# Mutations of a nanobody against a Comamonas DUF4279 domain-containing protein

Target, the DUF4279 domain-containing protein from Comamonas: MQFDDDYPSCLETYATLRIFSEKLSAAEIAVALGLSATESFSRGDFFGSKGRIRRHSGWLLSTQGLVTSRDGRRHLAWLLDRLRNKAEGLESLRKSGADLDISCYYLSVGQGGPIMSSEQMLELGQLGLDVWWDVYFDSDI

Starting nanobody, numbered sequentially along its chain: DVQLQASGGGSVQAGGSLRLSCVASQNIEFIHLLGWYRQVPGSQRERVALIVHGKIKYAGSVEGRFTISRDNAKNSIYLQMNNLKPEDSAVYYCRARGRYDYWGQGTQVTVSS

Predicted structure:
């Protein structure tokens, strides 16, 4: 796939696989996928100064700070390179009741949006991964 | 579903301060947009202060006077409003937008000259 890393409609973009579970720890999610998160926490962990306890686990694999491109397809390619052999693990997590998606942050210059690849859309569909586009326009923020 | 409860409004003389609070019923740590908007009757709701993917943005009319902050452990968003002016009088609404878009019920701020 040929990318346009300086895609003129985009100021900034990145993609994150997000997995949230009320039942599984972050370690159990990592084992189910055979992957390490870029950020994670487990249900029952303390957070904040008052000893509050997380009510669910989070496991995030993000291109932020790792992939430099204004082309959303390069960010999705980075995730798909790691996920294409993980369909069984992803389905196991869904069956456990985990909430999974790919969140795509996209900051537009004021007009235009991300390019989507038909090959990548097919691959995401085969993995059962919904993509949520979190789109902002520079003039609106 | 996320429910947002706004509080901290009230009446204050020009030059005074108020601190608004918004408590969410669920974890807000990974909600992409958090912020405060305000509305004067008969006008459209306008942006005041936002946190978007960790970056803070202010409306020009409040920059330097208002400070937005968050406390993930308390599932709370705050708006510290200093040097208040009569034109700041409005109903203030908090917002949390991720996959879904949630709004608080509003809290009235009234600034007298």
């Amino acid at each position: 796939m040929q990318f346009d890393d300086d895609y003129p409609s985009c100021l900034e973009t990145y993609a994150t696989l997000r997995i949230f579970s009320e039942k599984l720890s972050a370690a159990e999610i990592a084992v189910a996928l055979g992957l390490s998160a870029t950020e994670s926490f487990s249900r029952g962990d303390f957070f904040g100064s008052k000893g509050r306890i997380r009510r669910h686990s989070g496991w995030l694999l993000s291109t932020q700070g790792l992939v430099t491109s204004r082309d959303g397809r390069r960010h999705l390619a980075w995730l798909l390179d790691r996920l294409r052999n993980k369909a069984e693990g992803l389905e196991s997590l869904r069956k456990s009741g985990a909430d999974l998606d790919i969140s795509c942050y996209y900051l537009s210059v004021g007009q235009g949006g991300p390019i989507m690849s038909s090959e990548q859309m097919l691959e995401l569909g085969q993995l059962g991964l919904d993509v949520w586009w979190d789109v902002y326009f520079d003039s609106d923020i | 579903d996320v429910q947002l409860q706004a509080s901290g409004g009230g009446s204050v003389q020009a030059g005074g301060s108020l601190r608004l609070s918004c408590v969410a019923s669920q974890n807000i740590e990974f909600i992409h947009l958090l912020g405060w908007y305000r509305q004067v009757p008969g006008s459209q709701r306008e942006r005041v202060a936002l946190i978007v993917h960790g970056k803070i943005k202010y409306a020009g009319s409040v920059e330097g006077r208002f400070t937005i902050s968050r406390d993930n452990a308390k599932n709370s968003i705050y708006l510290q409003m200093n040097n208040l002016k009569p034109e700041d009088s409005a109903v203030y609404y908090c917002r949390a937008r991720g996959r879904y878009d949630y709004w608080g019920q509003g809290t009235q701020v009234t600034v007298s000259s």

All structures and binding changes were predicted computationally, and none was confirmed by measurement.

## H to N at position 32, G to N at position 98

Binder H32, in CDR1, lay against target W132 and hydrogen-bonded to D134, while binder G98, in CDR3, only grazed W132. Together the mutations were predicted to enhance binding, and the variant became the incumbent. N32 kept the histidine's contacts and also bonded to target S103, and N98 bonded to target R18. Either amide may have helped.

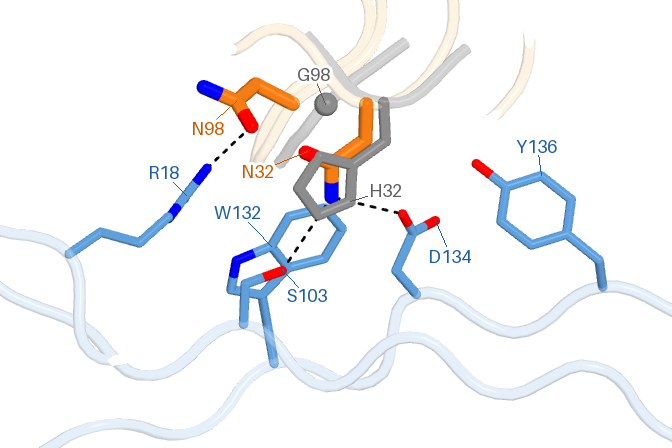
Positions 32 and 98 changed to N near target R18, S103, W132 and D134, with old side chains gray, new ones orange and target residues blue. Dashes in these pictures mark polar contacts in a single prediction; the text goes by what most predictions agree on, which may be fewer bonds.

## H to W at position 53, N to M at position 98

Binder H53, in CDR2, touched target Y14 and Y105 and hydrogen-bonded to Y14 and D134; binder N98 bonded to R18. Modelled with the target, this variant seemed a weaker binder. No reliable pose emerged, so lost polar bonds and added bulk were only possible explanations.

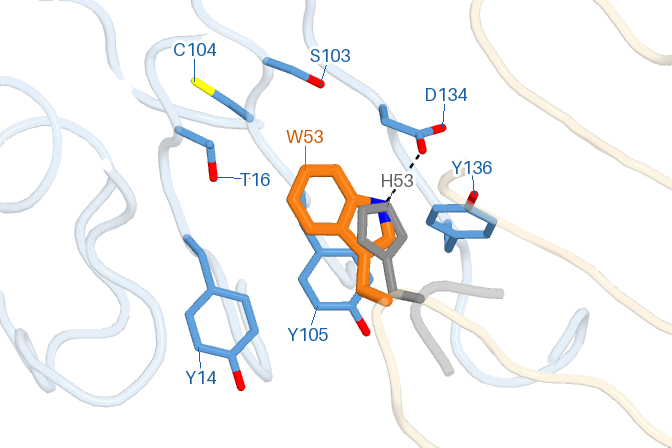
H to W at position 53, near target Y14, Y105 and D134.

## F to Y at position 30, L to F at position 33

In CDR1, F30 rested on target E39, F41 and L60, and L33 on target Y136. The variant was predicted to be the stronger binder and replaced the incumbent. Y30 retained F41 and L60, and F33 retained Y136, perhaps benefiting from ring-to-ring contact. Elsewhere, binder A73 gained a backbone bond to target G48, although N32 lost its hydrogen bonds.

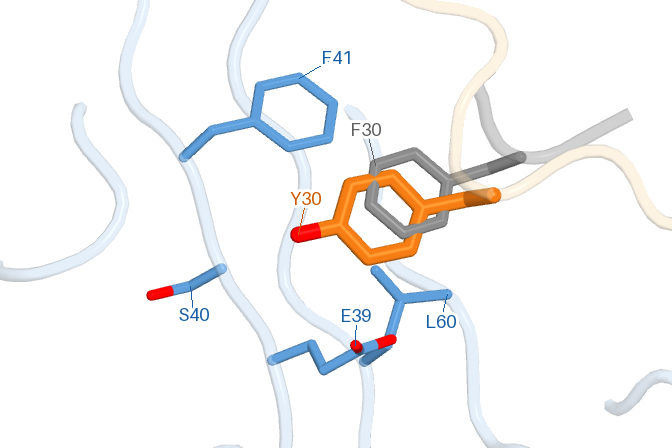
F to Y at position 30, near target E39, F41 and L60.

## H to N at position 53, G to D at position 54, N to D at position 98

Binder H53 bonded to target Y14 and D134 and touched Y105 and Y136, G54 had no consistent partner, and N98 bonded to R18. The combination improved computed binding and was carried forward. D98 formed a salt bridge with target R18 and lay against W132, plausibly offsetting the approach of D54 to the like-charged target E12. N53 touched only Y105, while binder N32 now bonded to Y14 and D134.

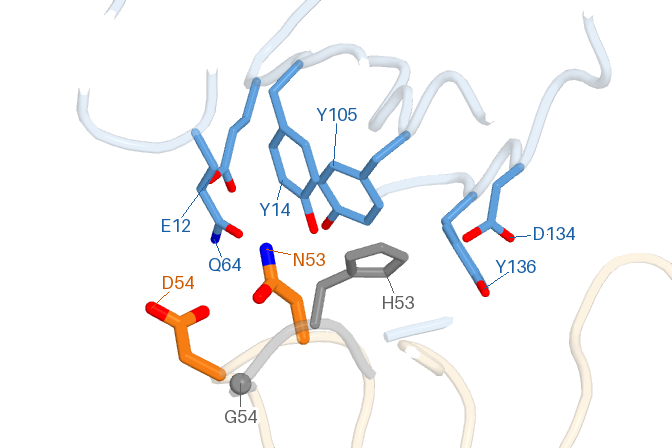
H to N at position 53 and G to D at position 54, near target E12, Y14 and Y105.

## D to N at position 98

The incumbent's D98 paired with target R18 and touched W132. With this mutation, the predicted grip loosened greatly. N98 still hydrogen-bonded to R18, but the salt bridge and W132 contact were gone. Because the two side chains are nearly the same shape, the charge probably mattered.

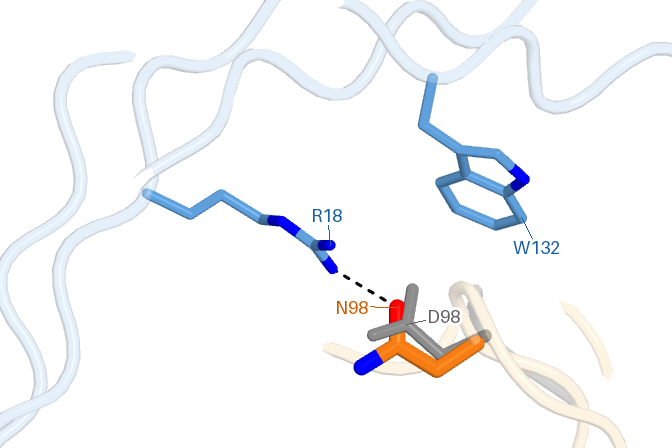
D to N at position 98, near target R18 and W132.

## V to T at position 52, N to H at position 53

In CDR2, V52 sat against target Y136 and I141, and N53 against Y105. Introducing both mutations decreased predicted affinity. H53 kept Y105, but T52 lost I141 and binder F33 lost Y136, suggesting poorer packing on this hydrophobic patch.

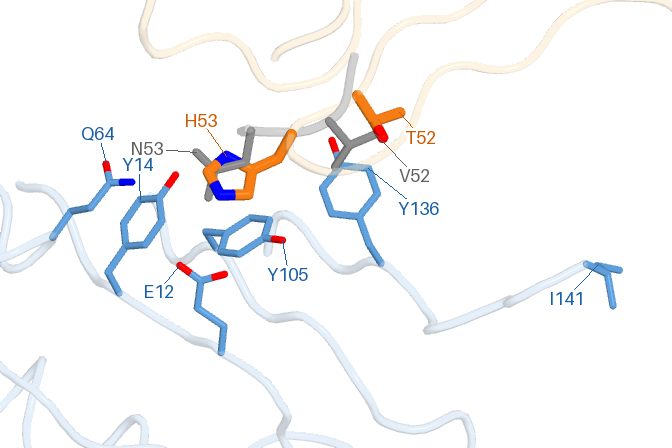
V to T at position 52 and N to H at position 53, near target Y105, Y136 and I141.

## Y to R at position 30, V to P at position 52, N to H at position 53

Binder Y30 now lay on target F20 and L60, V52 on Y136 and I141, and N53 on Y105. The prediction was reduced binding, with a shifted pose. R30 paired with target D99 but approached the positive R18 and left L60. H53 bonded to D134, and P52 lost I141. The new polar contacts apparently did not repay the lost hydrophobic ones.

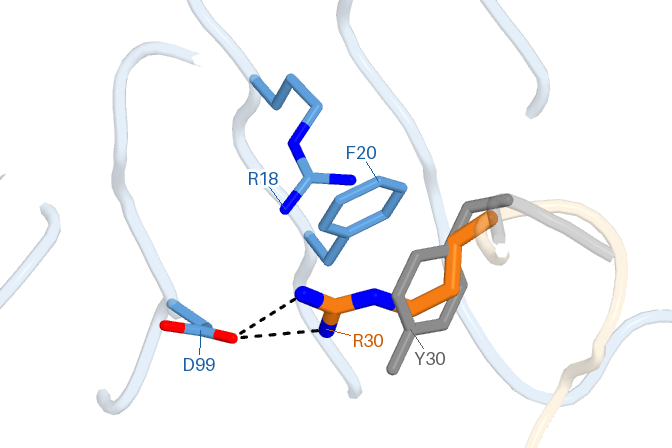
Y to R at position 30 near target R18, F20 and D99, with the old binder laid onto the new pose.

## Y to F at position 30, N to D at position 32, R to F at position 99

Binder Y30 touched target F20 and L60, and N32 bonded to Y14 and D134. Binder R99, in CDR3, formed salt bridges with target D99 and D101 and lay against W132. In the model, the variant appeared a far weaker binder. It had no dependable pose, but phenylalanine cannot form those bridges, and D32 might have repelled target D134.

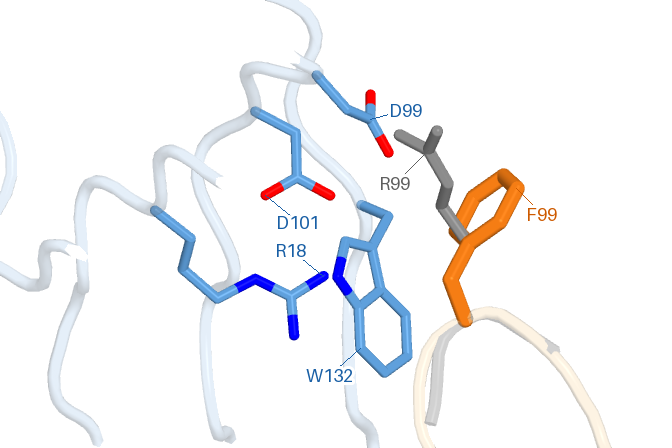
R to F at position 99 near target D99, D101 and W132, with the variant laid onto the earlier design's pose.

## V to T at position 52

Binder V52 contacted target Y136 and I141. Built from the incumbent, this single mutant was predicted to be much the weaker binder. T52 retained both partners, so the contacts did not explain the loss. Placing a hydroxyl against a hydrophobic surface may have been costly.

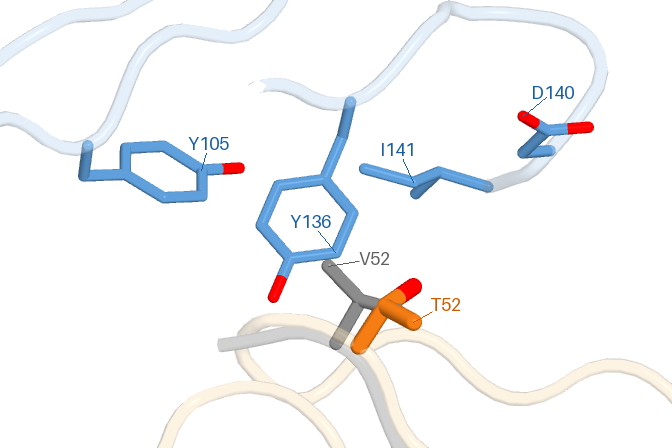
V to T at position 52, near target Y136 and I141.

## N to R at position 27, R to N at position 99

Binder N27, in CDR1, touched target F41 and bonded to target R54; binder R99 bridged target D99 and D101. The pair sharply worsened computed binding. R27 placed a positive charge beside target R54, and N99 kept only W132. Repulsion and lost salt bridges could both have contributed.

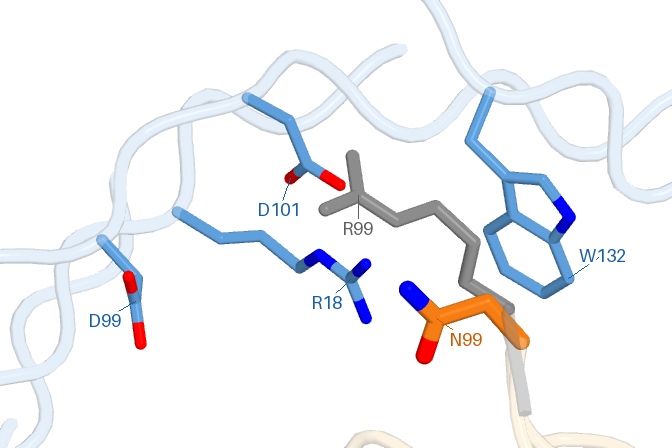
R to N at position 99, near target D99, D101 and W132.

## R to E at position 99

Binder R99 had engaged target D99, D101 and W132. On reversing its charge, the modelled grip loosened. E99 kept W132 and paired with target R18, but lost both original bridges and lay near the negative D101. The new pairing may have softened the loss without replacing the arginine's contribution.

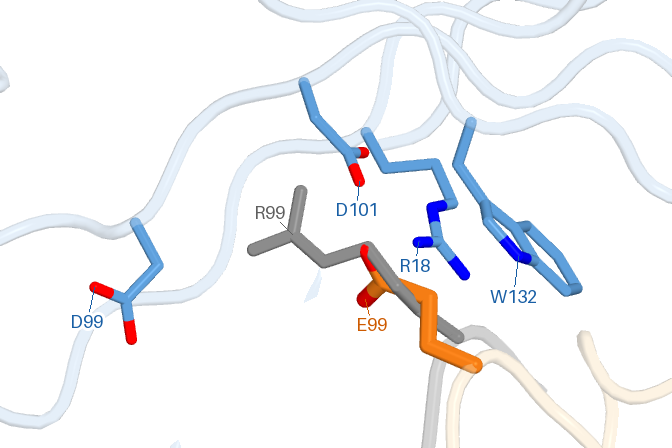
R to E at position 99, near target R18, D99, D101 and W132.

## N to T at position 53, D to E at position 98

Binder N53 touched target Y105, and D98 engaged R18 and W132. These mutations greatly decreased predicted affinity. All those contacts persisted, leaving the result unexplained. Glutamate's extra length or threonine's branching may have fitted poorly.

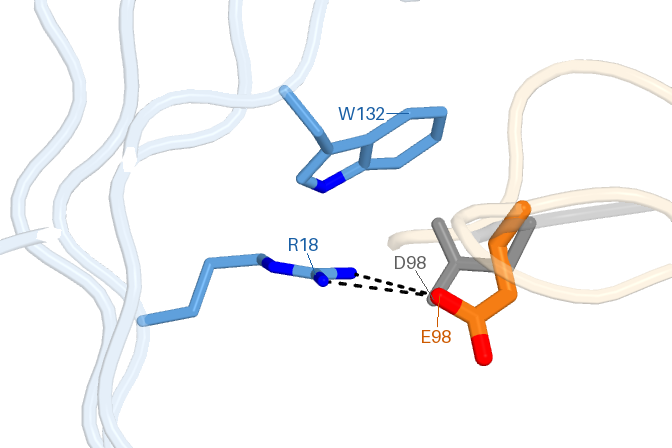
D to E at position 98, near target R18 and W132.

## F to R at position 33, L to Q at position 50, D to N at position 98

Binder F33 rested on target Y136, L50 in CDR2 brushed D140 and I141, and D98 paired with R18. The prediction was a large reduction in binding. No trustworthy pose was obtained. N98 alone had already been very unfavorable, so the effect of the other mutations remained unclear.

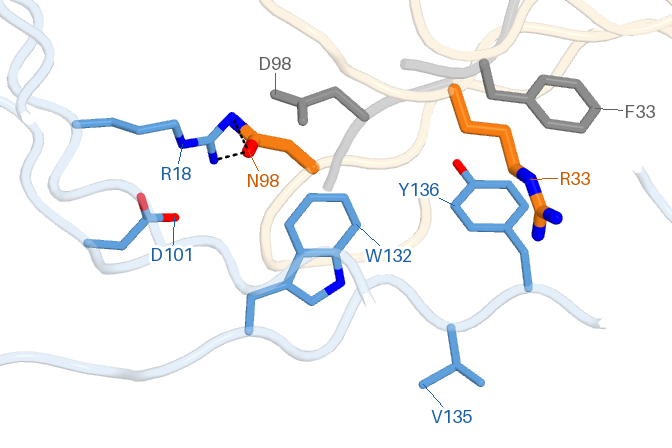
F to R at position 33 and D to N at position 98, near target R18, W132 and Y136.

## Q to E at position 26, K to Y at position 57

Binder Q26, in CDR1, touched and hydrogen-bonded to target H56 and R55, the latter through its backbone; K57, in CDR2, touched target I141. The modelled variant seemed a weaker binder. E26 gained a salt bridge with target R55, and Y57 kept I141. Some packing was lost, including binder K55 on I141, but no clear cause emerged.

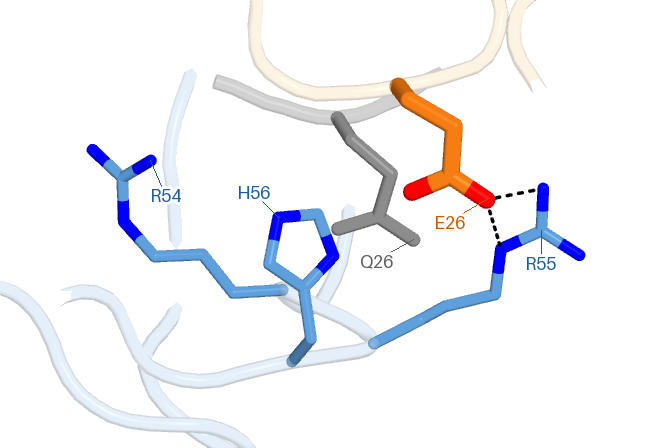
Q to E at position 26, near target R55 and H56.

## N to D at position 53, R to Y at position 99

Binder N53 lay on target Y105, and binder R99 paired with target D99 and D101. The variant was predicted to be far weaker than the incumbent. Its pose was uncertain, but it removed the arginine again and added an acid near an already acidic surface, either of which could have hurt.

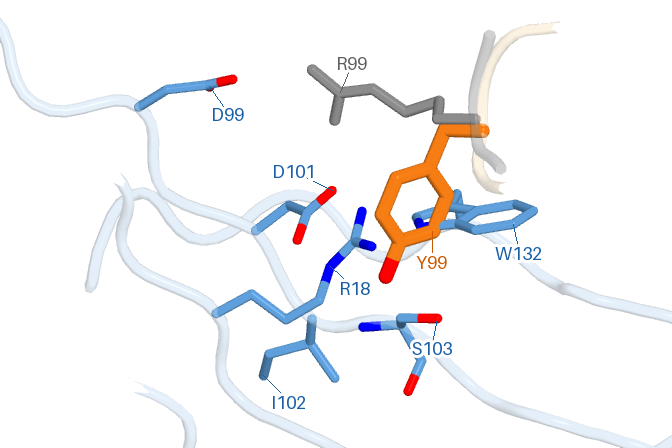
R to Y at position 99 near target D99, D101 and W132, with the variant laid onto the earlier design's pose.

## K to R at position 55

Binder K55, in CDR2, formed a salt bridge with target E12 and touched L107 and I141. The mutation improved computed binding, and the variant became the incumbent. Binder R55 kept I141 but paired with target D138 instead, which its longer, broader side chain may have engaged more favorably.

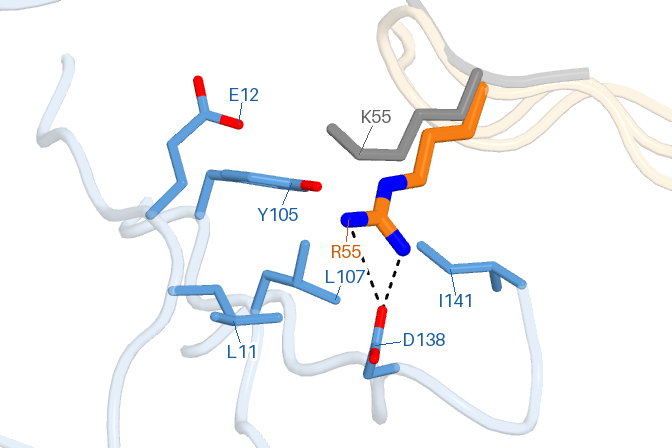
K to R at position 55, near target E12, L107, D138 and I141.

## V to T at position 52, N to H at position 53, alongside R55

In the new incumbent, V52 still touched target Y136 and I141, and N53 touched Y105. The predicted grip loosened greatly. H53 bonded to target E12 and touched Y14 and Y105, but T52 scarcely reached Y136, and binder N32 lost its bonds to Y14 and D134. These losses probably outweighed the gains.

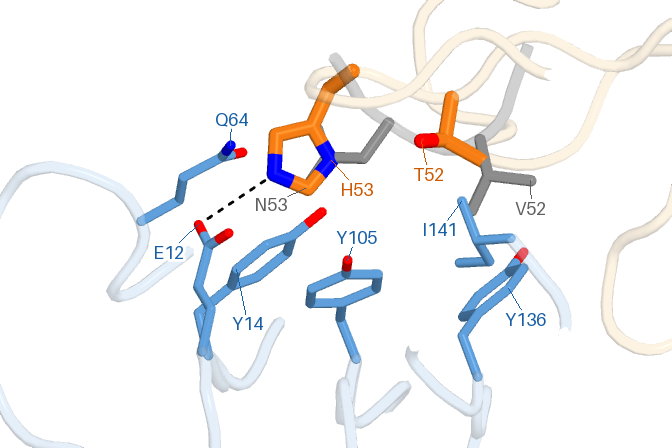
V to T at position 52 and N to H at position 53, near target E12, Y14, Y105 and Y136.

## The resulting design and the target's preferences

The best design carried Y30, N32, F33, N53, D54, R55 and D98. It was predicted to bind far better than the start, with moderate confidence in the modelled interface.

Its sequence: DVQLQASGGGSVQAGGSLRLSCVASQNIEYINFLGWYRQVPGSQRERVALIVNDRIKYAGSVEGRFTISRDNAKNSIYLQMNNLKPEDSAVYYCRARDRYDYWGQGTQVTVSS

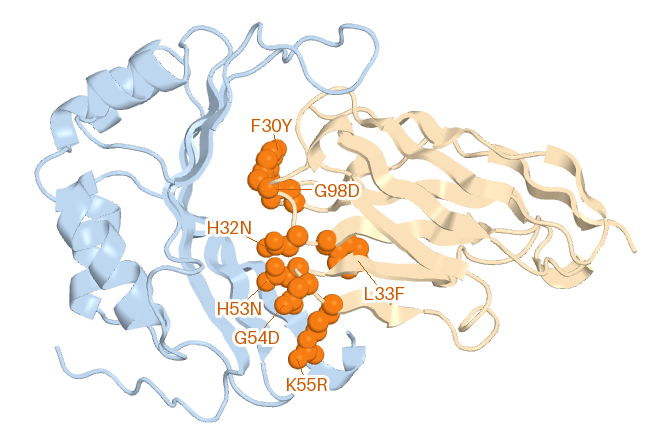
The whole final complex, with the target pale blue, the binder pale orange and side chains that differ from the start as orange spheres.

The predictions favored opposite charges side by side in CDR3: aspartate at position 98 for target R18, and arginine at position 99 for target D99 and D101, resting on W132. In CDR2, they favored hydrophobic valine at position 52 against target Y136 and I141, and arginine over lysine at position 55, reaching D138. Single mutations supported all four choices.

Evidence from combined mutations more tentatively favored aromatic residues at positions 30 and 33, covering target F20, L60 and Y136, and neutral amides at positions 32 and 53, facing Y14, D134 and Y105. Binder D54 was retained beside target E12 without evidence that it helped.

The predictions argued against neutralizing position 98, replacing arginine at position 99 or making position 52 polar. A new salt bridge did not by itself ensure better predicted binding, particularly when it came with a nearby like charge or lost packing.